A nanobody against Lygus hesperus protein C10

The surface this nanobody covers on protein C10 from Lygus hesperus is mostly helical, with nonpolar side chains interspersed among polar and charged ones.

Target sequence: MMSDPSIFTPETARAALNAILEALEQEDNAVKINEAKVGAGNDMLKVMQYVFPLIVQVEMDVIKKFGFTDTREGIIQFTQLIVSLEKEDDIVADLHSQVRGYYLPPVTISNDMGL

Starting nanobody: QVQLVETGGGLVQPGGSLKLSCAASGSSSIIAIVGWYRQAPGKQRELVATMFGLSLAKSEDSVKGRFTISRDNAKNTVYLQMNSLKPEDTAVYYCNANLWGDIGRDYWGQGTQVTVSS

Residues are numbered sequentially along each chain, not by an antibody scheme. All structures and binding changes here come from a prediction model and its interface score, not from experiments. Each mutant is built on the best design so far, the incumbent, and compared with it.

Problem: How does the starting nanobody respond to F52→L in CDR2 together with G101→T in CDR3?

Solution: The mutant is far inferior by the score, with no reliable pose. Binder F52 lies against target V56, M60 and R72, whereas G101 only grazes the target. Leucine may underfill the ring's space, or threonine may restrict the loop; the pair cannot tell us which.

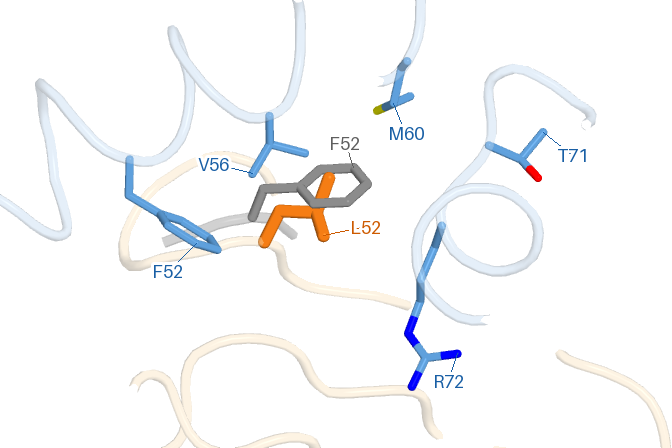
F52→L beside target V56, M60 and R72, with the old side chain gray, the new one orange and target residues blue. Dashes in these pictures mark polar contacts in a single prediction; some don't hold up in repeat predictions, and the text doesn't count them.

Problem: What does I103→L do in CDR3?

Solution: The score is essentially unchanged, so isoleucine stays. The side chain trades target T79 for target F52, apparently one nonpolar contact for another of similar worth.

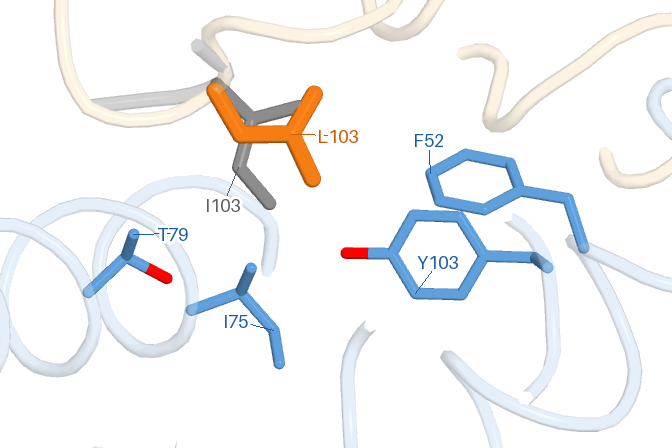
I103→L with target F52, I75, T79 and Y103.

Problem: What follows from I33→V in CDR1 plus L56→Q in CDR2?

Solution: By the score this mutant is far inferior, and the model cannot place it confidently. Binder I33 rests on target F52, while L56 skims target P53, Q57 and M60. Both mutations reduce nonpolar surface, and either could be responsible.

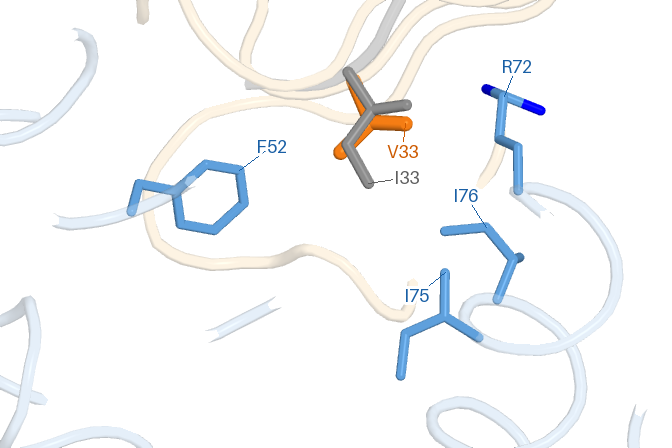
I33→V with target F52, R72, I75 and I76.

Problem: How do the CDR2 neighbors L54→D and S55→L fare?

Solution: They are far inferior by the score. Binder L54 covers target L45, M48 and Q49, but aspartate keeps only Q49. L55 reaches target Y50 and P53 while giving up serine's hydrogen bond to the Q49 backbone. A charge beside the nonpolar patch plausibly costs something, as may the lost bond.

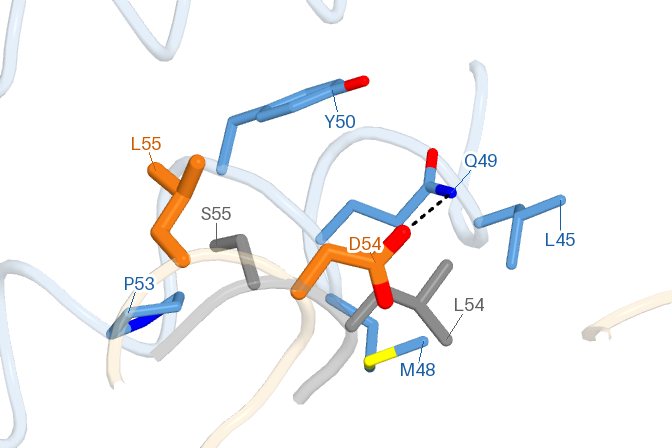
L54→D and S55→L with target L45, M48, Q49, Y50 and P53.

Problem: What happens with G104→L in CDR3?

Solution: This mutant is superior by the score and becomes the incumbent. Glycine offers a backbone hydrogen bond to target Q80; leucine instead settles against I76, T79, Q80 and V83. Covering this helical face seems to outweigh both that bond and a shift in CDR2, where binder L54 slips off target M48.

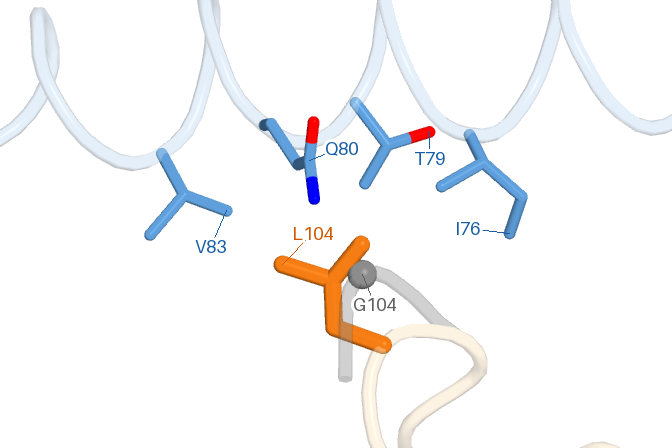
G104→L with target I76, T79, Q80 and V83.

Problem: With that leucine in place, what does L54→F bring to CDR2?

Solution: The result is superior by the score, and F54 is carried forward. Binder L54 now holds only target Q49, whereas phenylalanine spans L45, M48 and Q49 and restores a backbone hydrogen bond with M48. The broad ring probably covers this patch better. Nearby, binder S55 regains its bond to target Q49, and binder K58 forms one with target Q57.

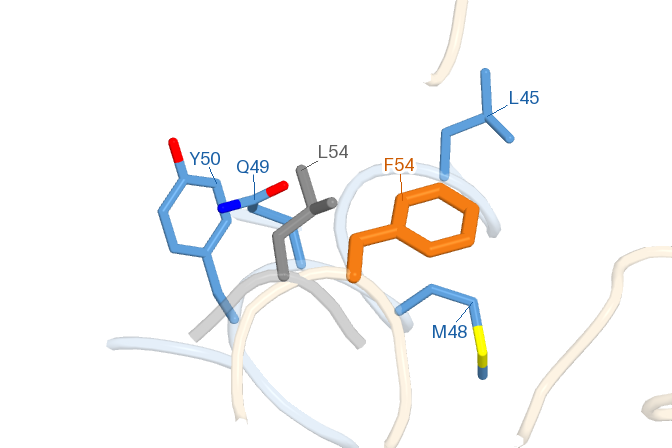
L54→F with target L45, M48, Q49 and Y50.

Problem: What is the effect of W100→V in CDR3?

Solution: The two designs are about level, and the incumbent remains. Valine keeps target M44, M48 and Y103 and adds L104, while releasing F52, M113 and G114. A much smaller nonpolar group evidently can stand in for tryptophan.

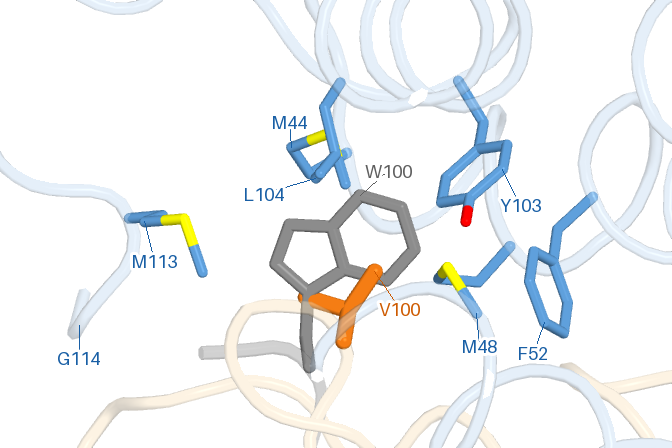
W100→V with target M44, M48, F52, Y103, L104, M113 and G114.

Problem: How does F54→S in CDR2 combine with N98→D in CDR3?

Solution: The combination is inferior by the score. Aspartate turns a hydrogen bond with target R72 into a salt bridge, but serine abandons target L45 and M48. The lost packing may outweigh the charge pairing, though this mutant does not separate them.

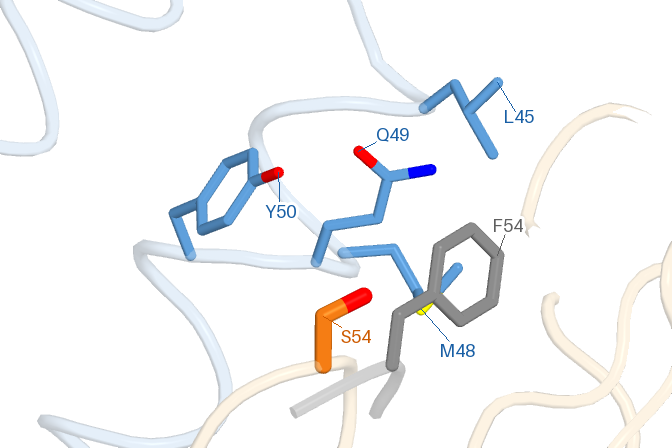
F54→S with target L45, M48, Q49 and Y50.

Problem: What comes of S29→L in CDR1?

Solution: The score rates it far inferior, and no dependable pose emerges. Binder S29 has no consistent contact with the target, so contacts do not explain this. A change in loop shape is one possibility.

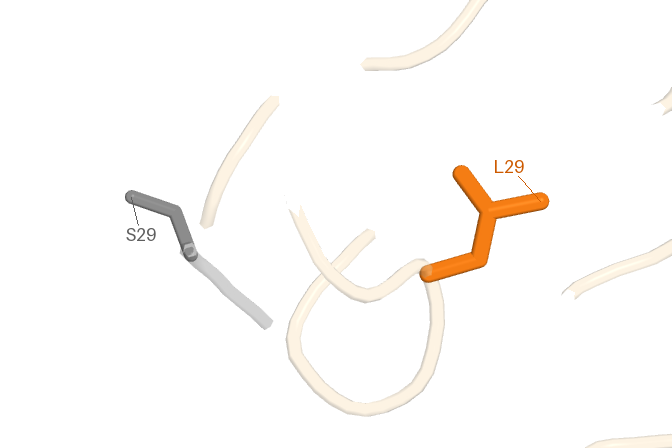
S29→L laid onto the incumbent's pose, with no target residue near enough to draw.

Problem: Where do G53→Y in CDR2 and I103→E in CDR3 lead?

Solution: They give a mutant far inferior by the score, with an uncertain placement. Binder G53 brushes target M48 and F52, and I103 now leans on target L115. Tyrosine might crowd the first site, or glutamate might put charge against a nonpolar partner at the second.

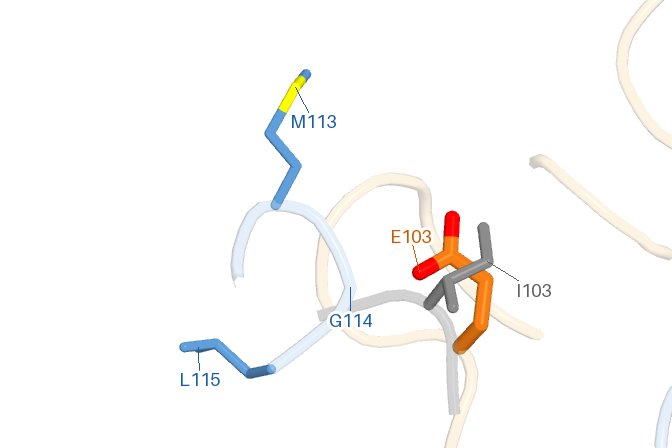
I103→E with target M113, G114 and L115.

Problem: What does F54→S do by itself?

Solution: It is inferior by the score. Serine again keeps target Q49 and loses L45 and M48, and the hydrogen bonds from binder S55 and K58 disappear. This mutation alone is thus enough for a setback, supporting the inference that position 54 needs nonpolar bulk.

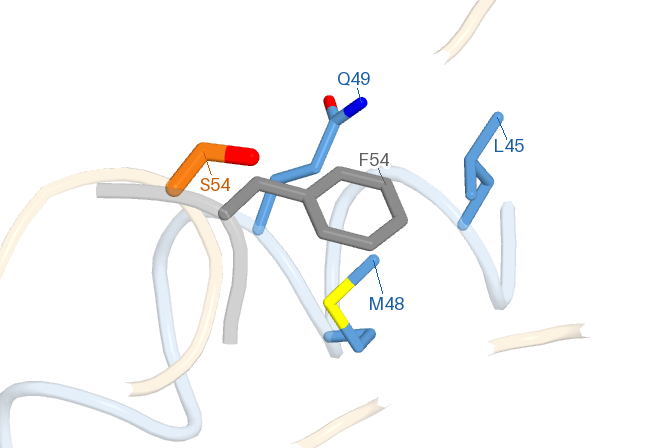
F54→S with target L45, M48 and Q49.

Problem: What about G53→D in CDR2 with L104→V in CDR3?

Solution: This pair is far inferior by the score and yields no trustworthy pose. Aspartate adds charge near target M48 and F52, while valine shortens the side chain covering target I76, T79, Q80 and V83. Both replacements of binder G53 have fared badly, but each came with another mutation.

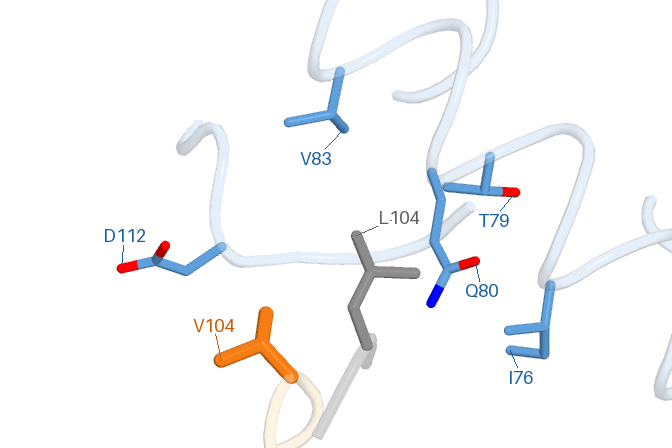
L104→V laid onto the incumbent's pose, with target I76, T79, Q80, V83 and D112.

Problem: How does W100→K compare with the incumbent?

Solution: Lysine is far inferior by the score, leaving the pose unresolved. Binder W100 sits among target M44, M48, F52, Y103, M113 and G114. Since valine is tolerated, the likely trouble is a charge in these largely nonpolar surroundings, more than the missing ring.

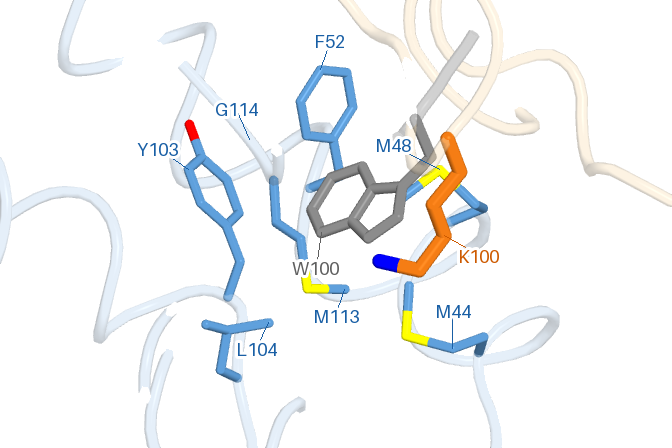
W100→K laid onto the incumbent's pose, with target M44, M48, F52, Y103, L104, M113 and G114.

Problem: What results from W100→L and G101→F, side by side in CDR3?

Solution: The mutant is superior by the score, and both mutations enter the incumbent. Leucine keeps target M48 and Y103, lets go of M44 and F52, and gains L104 and a backbone hydrogen bond with G114. Where glycine hardly met the target, F101 takes over the contact with M113. Binder D102 and I103 also form backbone bonds with target D112. Closer pairing with the target's C-terminal tail may explain the gain, which cannot be assigned to either mutation alone.

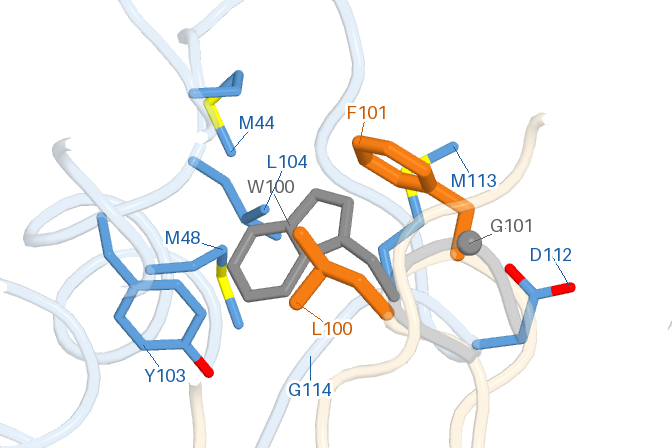
W100→L and G101→F with target M44, M48, Y103, L104, D112, M113 and G114.

Problem: What changes with F101→S and I103→L in CDR3?

Solution: By the score, very little, so neither is kept. Serine leaves target M113, and L103 loses isoleucine's contacts with target D112, G114 and L115. Meanwhile binder I33 and L100 move onto target F52, which may compensate. The tail contacts therefore look dispensable.

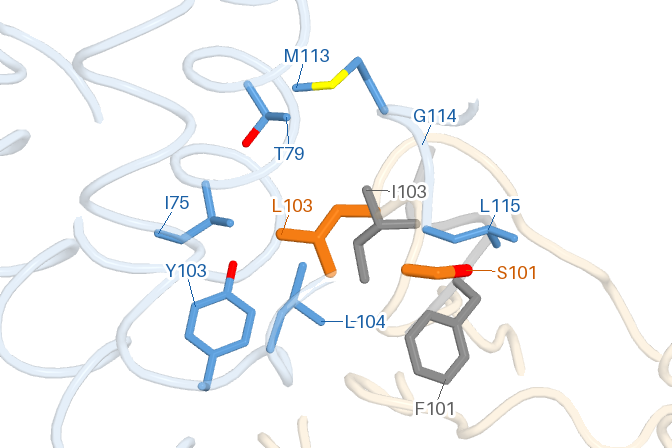
F101→S and I103→L with target I75, T79, Y103, L104, M113, G114 and L115.

Problem: How does I31→W in CDR1 perform?

Solution: It roughly ties with the incumbent, which stands. Both side chains merely graze target M48, so the extra bulk finds little to cover. Some tail contacts fade and binder L100 gains target F52, with no clear net effect.

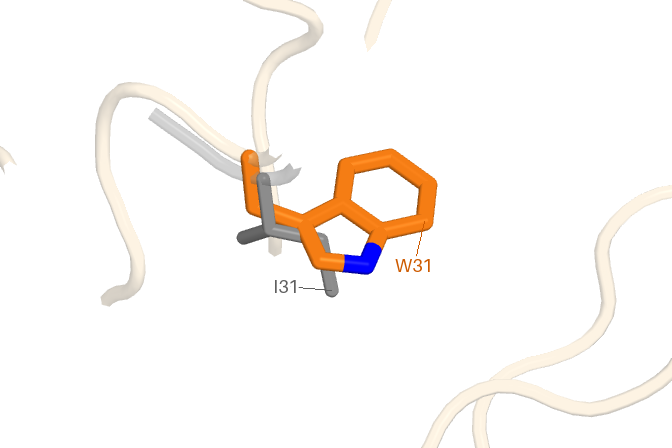
I31→W, with no target residue near enough to draw.

The best design overall carries L54→F, W100→L, G101→F and G104→L. It is far superior to the start by the score, and its predicted interface is confident.

Final nanobody: QVQLVETGGGLVQPGGSLKLSCAASGSSSIIAIVGWYRQAPGKQRELVATMFGFSLAKSEDSVKGRFTISRDNAKNTVYLQMNSLKPEDTAVYYCNANLLFDILRDYWGQGTQVTVSS

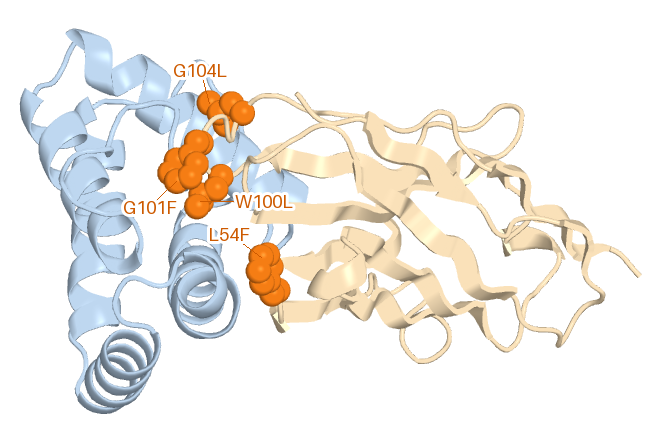
The final complex, with the target pale blue, the binder pale orange and side chains that differ from the start as orange spheres.

For this target, the predictions favor nonpolar coverage at three binder positions: phenylalanine at 54 over target L45 and M48, leucine at 104 against target T79, Q80 and V83, and a nonpolar side chain at 100, not necessarily large, beside target M48 and Y103. Phenylalanine at 101 accompanies a gain but does not appear essential.

The favored designs also keep binder F52 against target V56, M60 and R72. They surround target R72 with hydrogen bonds from binder Y37, N96 and N98 and a salt bridge from binder D106, although these are retained features whose individual worth is untested.

The predictions argue against serine at binder position 54, lysine at 100 and leucine at 29. More tentatively, because the evidence comes from paired mutations, they discourage replacing binder G53, shrinking binder I33, F52 or L104, and putting acidic side chains at 54 or 103.